# Minibinder mutations against a Lactobacillus bombicola S-layer protein

The target is an S-layer protein C-terminal domain-containing protein from Lactobacillus bombicola.

Target sequence: MNKNSNGTDVTKVAVKKVIRHTAYVYDSNGTRLSKKYTSCTKVNTFGTKFIKGRKYYNLGNDKFIIATNIDGTLRKLKHNSYVYNNKIKRIKKKAIKKGKYIRTYGSAVQLTGKKYYIVGANKYVKKANF

Starting binder: DEEEEEFLLHVAEMLGGEEMAEYLLEKSGGNLLRMAEIALRIAERRGAPEDILRMIRRVIERERRQ

Predicted complex (target, then binder):
Amino acid sequence: MNKNSNGTDVTKVAVKKVIRHTAYVYDSNGTRLSKKYTSCTKVNTFGTKFIKGRKYYNLGNDKFIIATNIDGTLRKLKHNSYVYNNKIKRIKKKAIKKGKYIRTYGSAVQLTGKKYYIVGANKYVKKANF
Amino acid sequence: DEEEEEFLLHVAEMLGGEEMAEYLLEKSGGNLLRMAEIALRIAERRGAPEDILRMIRRVIERERRQ
Repeated sequence: MNKNSNGTDVTKVAVKKVIRHTAYVYDSNGTRLSKKYTSCTKVNTFGTKFIKGRKYYNLGNDKFIIATNIDGTLRKLKHNSYVYNNKIKRIKKKAIKKGKYIRTYGSAVQLTGKKYYIVGANKYVKKANF
Repeated sequence: DEEEEEFLLHVAEMLGGEEMAEYLLEKSGGNLLRMAEIALRIAERRGAPEDILRMIRRVIERERRQ
């Protein structure tokens, strides 16, 4: 397990990560700055840390993004759950079964009056199933 | 609430990977107080930093007041 560490004190090696949900930039105090990254953007990262109970990736130069926009949060489904695209069309015939663990990326988004989590590129599952 | 649940799951994953986060979800049954109590035990056993322990204890304290 790697706790917010690159394994060296002297030299930090960037690790490229893919952003999977719109991600605002924060400073080291957890204050949101004006810059944001869109989904599918790659960024260099230099480890993680918790700021005020939230996990962030360090981007260097006192810039941070919330880690669940990259790594997601592992959650358990409470219902059989279909996967939808951004037009709310099912993209797989079979639902994911109740009790499965899947990753949700970032905060839930509103699609046509309901909240969905992003679970992959152009893939959404209703928040109510969690 | 939802942010506190995410915090606990991220701490568990930091300490023991996906298996630890799954364990936390399973054993807590989705109850936030139980999640926090189990997470504290894990974090203490795994030697988590004191600031992480303090954050978990704050969740427990707040939940017990409800």

Every structure here is modelled, and every effect on binding comes from a computed assessment of the interface rather than an experiment.

## Around the target's Phe50 and Arg75

Round 1 gives the binder alanine in place of Phe7, valine in place of Ile42 and alanine in place of Arg45. Predicted affinity is far lower, and the starting design remains the running best. Phe7, on helix 1, originally lies against the target's Phe50 and Gly53, while the helix 3 residues have no lasting contact with the target. The variant cannot be placed reliably. Losing the aromatic ring is a plausible cause, but the helix 3 mutations could also disturb the fold.

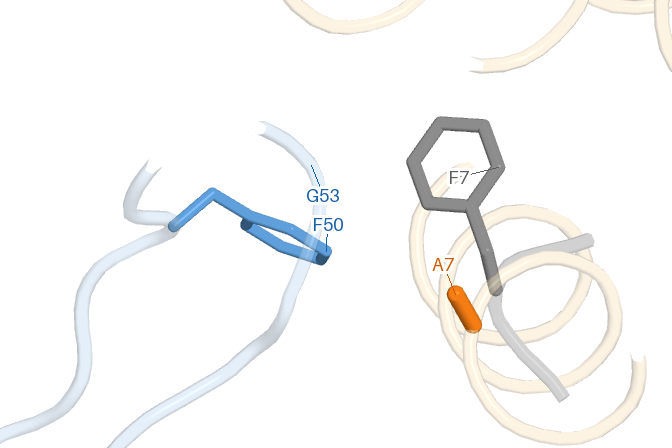
Alanine in place of Phe7 beside the target's Phe50 and Gly53, with the old side chain gray, the new one orange and target residues blue. Throughout, dashed lines are the polar contacts of just the one model drawn; a bond that most other predictions lack is treated as absent in the text.

Round 2 puts tyrosine in place of Glu5 on helix 1. This is predicted to be very harmful and is dropped. The glutamate only grazes the target's Arg75, and with tyrosine no dependable binding position emerges. So faint an original contact does not explain so large a loss.

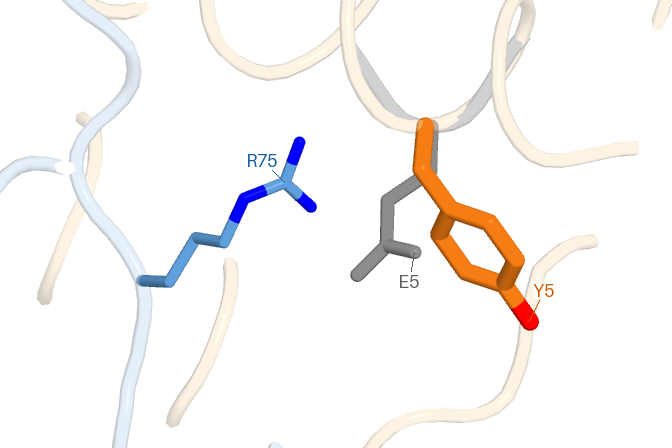
Tyrosine in place of Glu5 near the target's Arg75, with the variant overlaid on the earlier pose.

Round 3, with leucine in place of Met55 on helix 4, gives a poorer predicted binder, so methionine stays. Methionine brushes the target's Lys52 and Gly53, whereas leucine brushes only Gly53. The shorter, branched side chain may reach this loop less easily, though such light contacts are thin evidence.

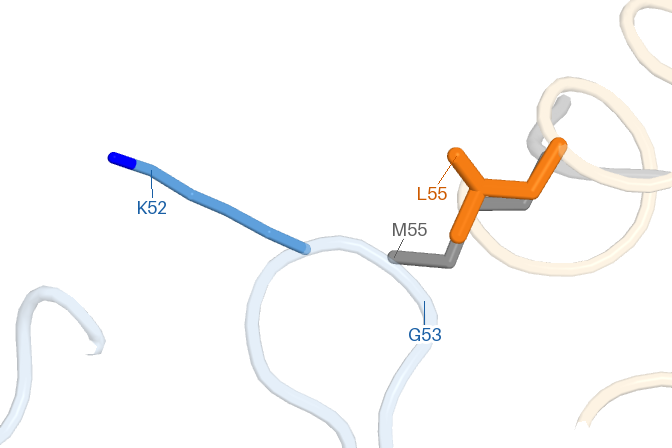
Leucine in place of Met55 near the target's Lys52 and Gly53.

Round 4 tries serine in place of Glu22 on helix 2. The variant is far inferior by the score and is set aside. Glu22 rests against the target's Leu74 and Tyr101, a reminder that a charged side chain can also pack through its carbon stem. Serine may be too small to cover that surface, but the model finds no trustworthy arrangement in which to check this.

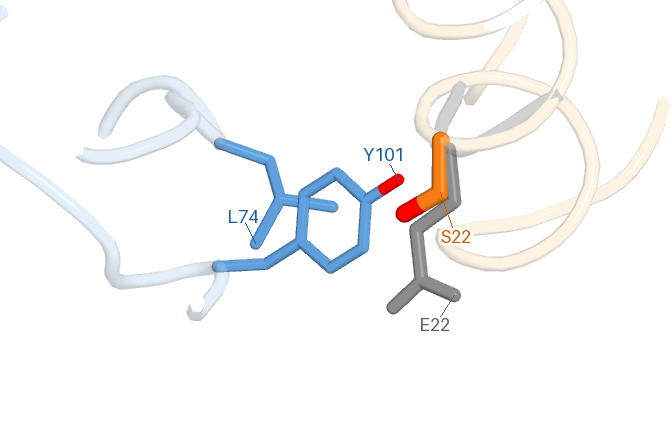
Serine in place of Glu22 by the target's Leu74 and Tyr101, with the variant overlaid on the earlier pose.

Round 5 places leucine in place of Ile52 on helix 4. The mutation is predicted to be neutral, and the running best is unchanged. Both isomers sit against the target's Phe50, suggesting that this contact accepts either branching pattern.

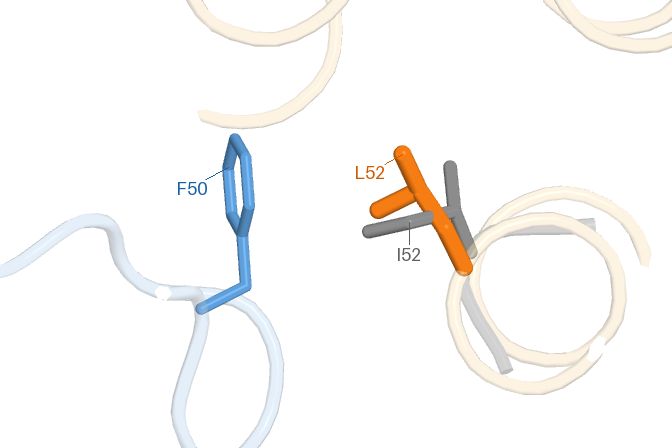
Leucine in place of Ile52 beside the target's Phe50.

## The target's Lys55 and its Leu74–Tyr101 patch

Round 6 introduces aspartate in place of Met14 on helix 1. Predicted affinity is higher, and this becomes the running best. Methionine packs against the target's Phe50, while aspartate forms a salt bridge with the target's Lys55. The binder's Phe7, Val11 and Ile52 already contact Phe50, so a polar partner for the lysine may be worth more than further nonpolar cover.

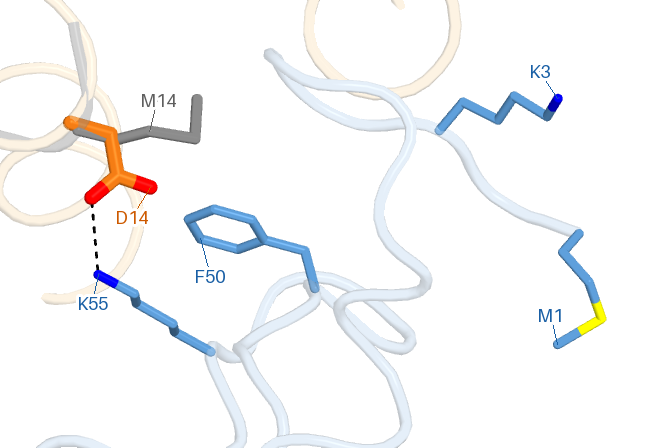
Aspartate in place of Met14, shown with target residues including Phe50 and Lys55.

Round 7 combines aspartate in place of Glu2, tyrosine in place of Glu5 and isoleucine in place of Leu25. The set is predicted to be beneficial, and all three enter the running best. Asp2 keeps a salt bridge to the target's Arg75 but gives up the glutamate's links to Lys127 and Tyr117. Tyr5 lies against the target's Thr73 and Arg75 and hydrogen-bonds to the backbone of Leu74. On helix 2, Leu25 contacts the target's Arg75 and Tyr101, whereas Ile25 contacts Leu74, Lys76 and Tyr101.

Elsewhere, the binder's His10 trades its hydrogen bond to the target's Thr73 for one to the Gly72 backbone and gains packing on Thr68. The binder's Glu26 also settles against the target's Tyr101. This round alone cannot assign credit. The same tyrosine is predicted to be very harmful in round 2, so its effect apparently depends on the surrounding sequence.

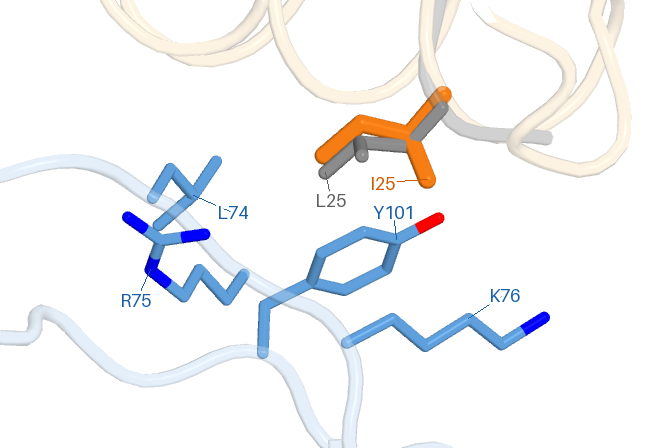
Isoleucine in place of Leu25 among the target's Leu74, Arg75, Lys76 and Tyr101.

Round 8 has glutamine in place of Asp14. It is predicted to be harmless but no improvement, so aspartate is kept. The salt bridge to the target's Lys55 becomes a hydrogen bond, and the binder's His10 regains its hydrogen bond to the target's Thr73. Position 14 therefore seems to need a polar partner for the lysine more than a full negative charge.

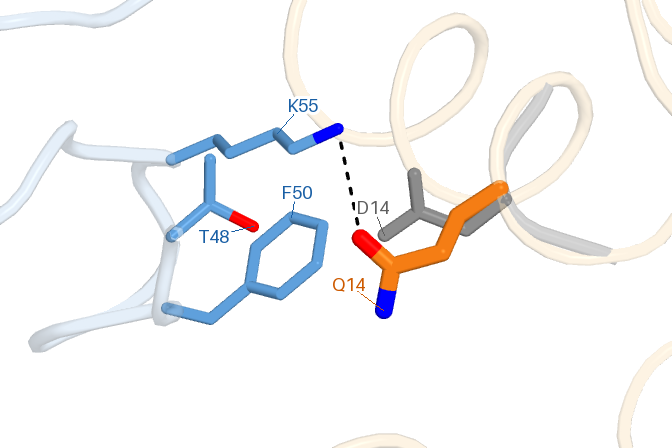
Glutamine in place of Asp14 near the target's Thr48, Phe50 and Lys55.

Round 9 restores leucine in place of Ile25. Predicted affinity is lower, so isoleucine stays. Leucine still reaches the target's Leu74 and Tyr101 but misses Lys76. The binder's Glu26 and Met55 stop packing on the target's Tyr101 and Phe50 respectively, although its Glu6 picks up the target's Thr68. This reversal isolates one mutation from round 7 and shows that Ile25 contributes in this background, perhaps because branching near the backbone seats helix 2 better.

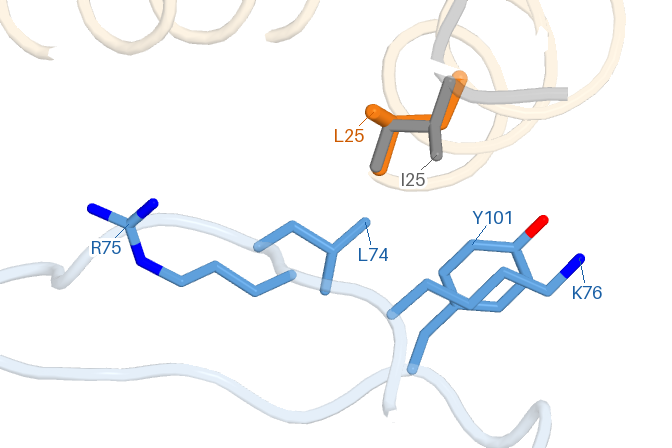
Leucine in place of Ile25 among the target's Leu74, Arg75, Lys76 and Tyr101.

## The contact faces of binder helices 1, 2 and 4

Round 10 brings asparagine in place of Tyr5, phenylalanine in place of Leu9 and asparagine in place of Glu13. The result is a much poorer predicted binder and is not kept. The binder now sits differently. Asn5 retains contact with the target's Arg75, but exchanges the tyrosine's Thr73 and Leu74 contacts for hydrogen bonds to the backbones of Lys76 and Phe130. Phe9 only skims the target's Thr73 and Arg75, where leucine packed on Thr73. Asn13 loses the salt bridge to the target's Arg103 and instead meets Thr68 and the Lys55 backbone. New hydrogen bonds in a shifted pose evidently need not mean a better interface, though no single mutation can be blamed.

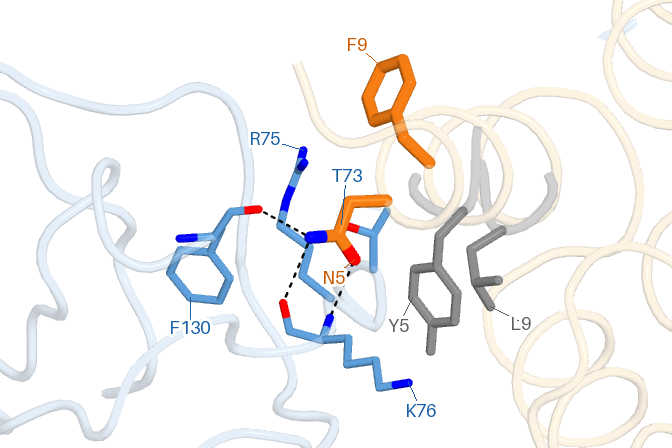
Asparagine in place of Tyr5 and phenylalanine in place of Leu9 near the target's Thr73, Arg75, Lys76 and Phe130, with the old binder overlaid on the new pose.

Round 11 tests glutamine in place of Met55. It is predicted to be strongly deleterious, and methionine is retained. In the running best, Met55 rests on the target's Phe50, and glutamine replaces that contact with a hydrogen bond to the Gly53 backbone. Taken with round 3, this suggests that the site prefers a side chain that is both nonpolar and long and flexible.

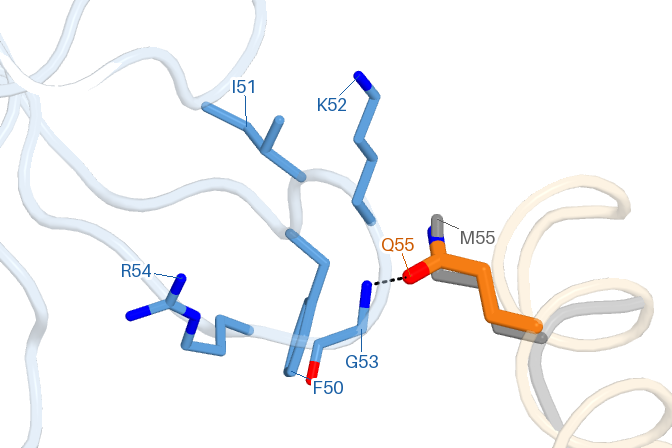
Glutamine in place of Met55 beside the target's stretch from Phe50 to Arg54.

Round 12 uses aspartate in place of Glu22, valine in place of Ile25 and valine in place of Ile52. Predicted affinity is much lower, and none is carried forward. The original residues cover the target's Leu74, Lys76, Tyr101 and Phe50, and the variant has no convincing placement. Each mutation removes a carbon from a packing side chain, so the combined loss of reach may be responsible.

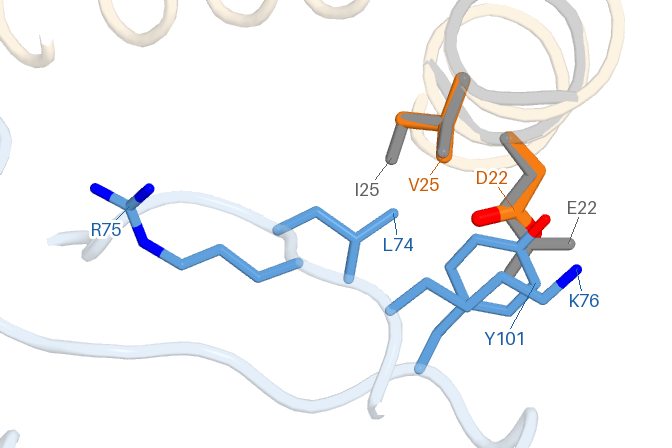
Valine in place of Ile25 and aspartate in place of Glu22 by the target's Leu74, Arg75, Lys76 and Tyr101, with the variant overlaid on the earlier pose.

Round 13 installs tryptophan in place of Asp14, isoleucine in place of Glu22 and phenylalanine in place of Ile52. By the score this design is far inferior, and the running best stands. Trp14 loses the salt bridge to the target's Lys55 and finds no stable substitute. Ile22 still contacts the target's Leu74 and Tyr101, and Phe52 still contacts Phe50. The binder's Glu6 and Leu9 gain packing, but its His10 lets go of the target's Thr68 and Gly72, and its Val11 leaves Phe50. Added bulk may unseat helix 1, although the individual effects cannot be separated.

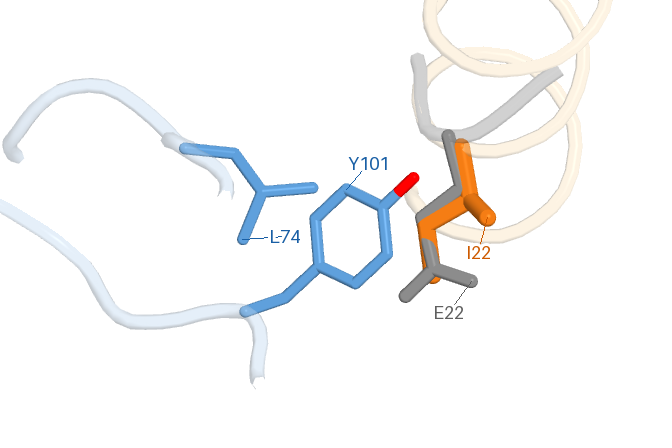
Isoleucine in place of Glu22 beside the target's Leu74 and Tyr101.

Round 14 puts arginine in place of Glu3, lysine in place of Glu6 and aspartate in place of Glu13. Together they are predicted to be very harmful and are discarded. These helix 1 glutamates form salt bridges with the target's Arg54, Arg75 and Arg103 respectively, and the variant yields no reliable complex. Repulsion from the reversed charges is a likely cause, and the shorter aspartate may also fall short of its partner.

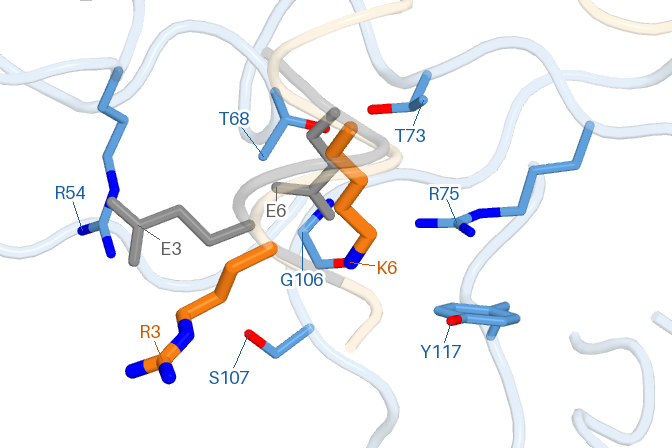
Lysine in place of Glu6 and arginine in place of Glu3 near target residues including Arg54, Thr73 and Arg75, with the variant overlaid on the earlier pose.

## Along the target's strand from Thr73 to Lys76

Round 15 has histidine in place of Glu26 on helix 2. Predicted affinity is essentially unchanged, and glutamate stays. Glu26 forms a salt bridge with the target's Lys76 and both hydrogen-bonds to and packs against Tyr101, while histidine merely brushes Tyr101. The contacts do not explain why losing so much costs so little, a warning that a visible salt bridge need not be essential.

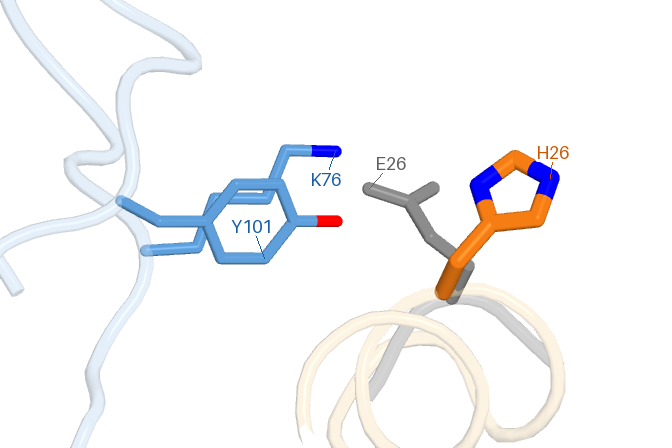
Histidine in place of Glu26 near the target's Lys76 and Tyr101.

Round 16, valine in place of Ala21 on helix 2, is predicted to be neutral and is not adopted. Valine turns a glancing contact with the target's Leu74 into real packing, and the binder's His10 gains contacts with the target's Thr73. However, the binder's Tyr5 loses its hold on the target's Thr73, Leu74 and Arg75. The gains and losses may cancel.

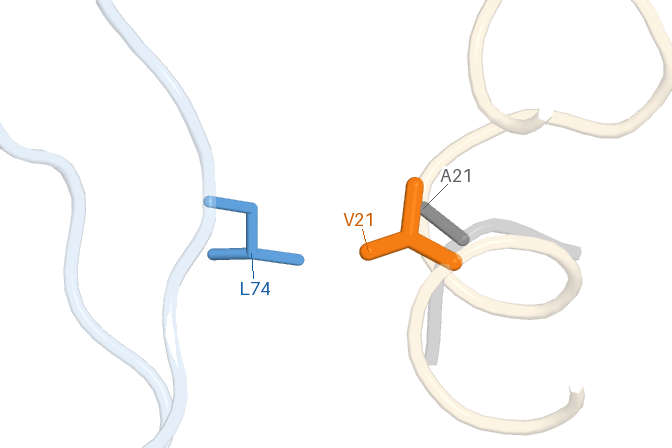
Valine in place of Ala21 beside the target's Leu74.

Round 17 introduces proline in place of Glu22. This is a poorer predicted binder, so glutamate remains. Proline keeps the contacts with the target's Leu74 and Tyr101, and the binder's Ala21 and Glu6 gain packing on Leu74 and Thr68 respectively. Meanwhile, the binder's Glu18 loses both its packing on the target's Leu74 and its salt bridge to Arg103. Proline cannot donate a backbone hydrogen bond, so it may distort helix 2 enough to displace Glu18.

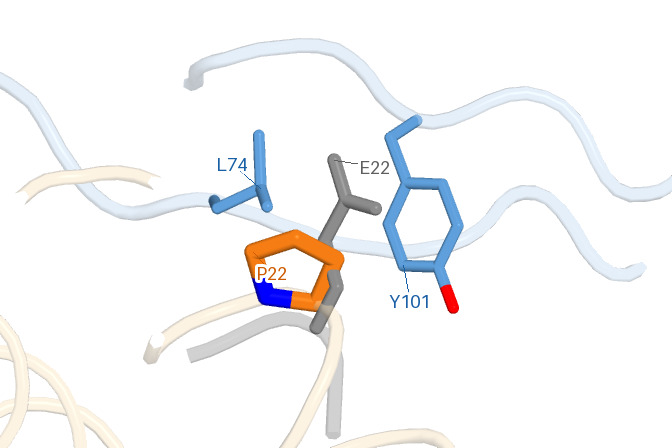
Proline in place of Glu22 beside the target's Leu74 and Tyr101.

Round 18 tries isoleucine in place of Leu9 on helix 1. The mutation is predicted to be helpful and joins the running best. Both residues pack on the target's Thr73, and the binder's Glu6 now also reaches the target's Thr68. Isoleucine may seat the helix slightly differently. The Glu6 contact also appears in poorer variants, however, so the contacts do not fully explain the gain.

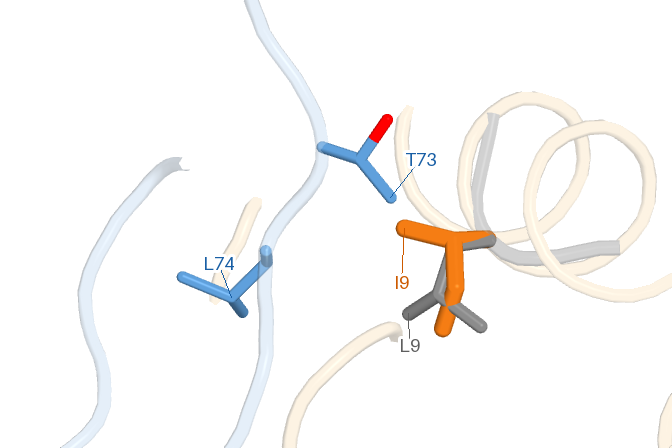
Isoleucine in place of Leu9 near the target's Thr73 and Leu74.

## The whole interface

The best design overall comes from round 18 and carries Asp2, Tyr5, Ile9, Asp14 and Ile25. Its interface is modelled with confidence, and its predicted affinity is far higher than that of the starting design.

Final binder: DDEEYEFLIHVAEDLGGEEMAEYLIEKSGGNLLRMAEIALRIAERRGAPEDILRMIRRVIERERRQ

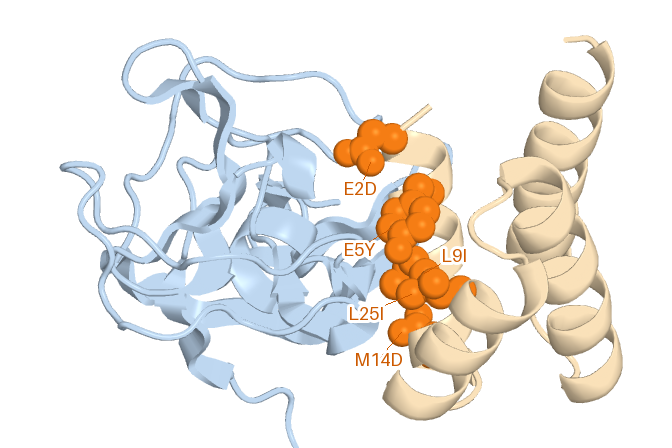
The final complex, with the target pale blue, the binder pale orange and side chains that differ from the start shown as orange spheres.

The predictions favor a binder that combines close packing with acidic partners for this target's basic side chains. Binder positions 2 and 6 pair with the target's Arg75, position 3 with Arg54, and positions 13 and 18 with Arg103, although their separate contributions are not established. Binder position 14 does best with a polar partner for the target's Lys55, either aspartate or glutamine.

The target's Phe50 is covered by the binder's Phe7, His10, Val11, Ile52 and Met55. Position 52 also accepts leucine, whereas position 55 favors methionine over leucine or glutamine. Along the target's Thr73-to-Lys76 strand and Tyr101, the predictions favor isoleucine over leucine at binder positions 9 and 25, and glutamate over serine or proline at 22. Tyrosine at binder position 5 fits only in a suitable background, while positions 21 and 26 tolerate valine and histidine respectively.

The predictions argue against putting positive charges opposite the target's arginines, against shortening or enlarging several contact residues at once, and against trading nonpolar packing at binder position 55 for a hydrogen bond.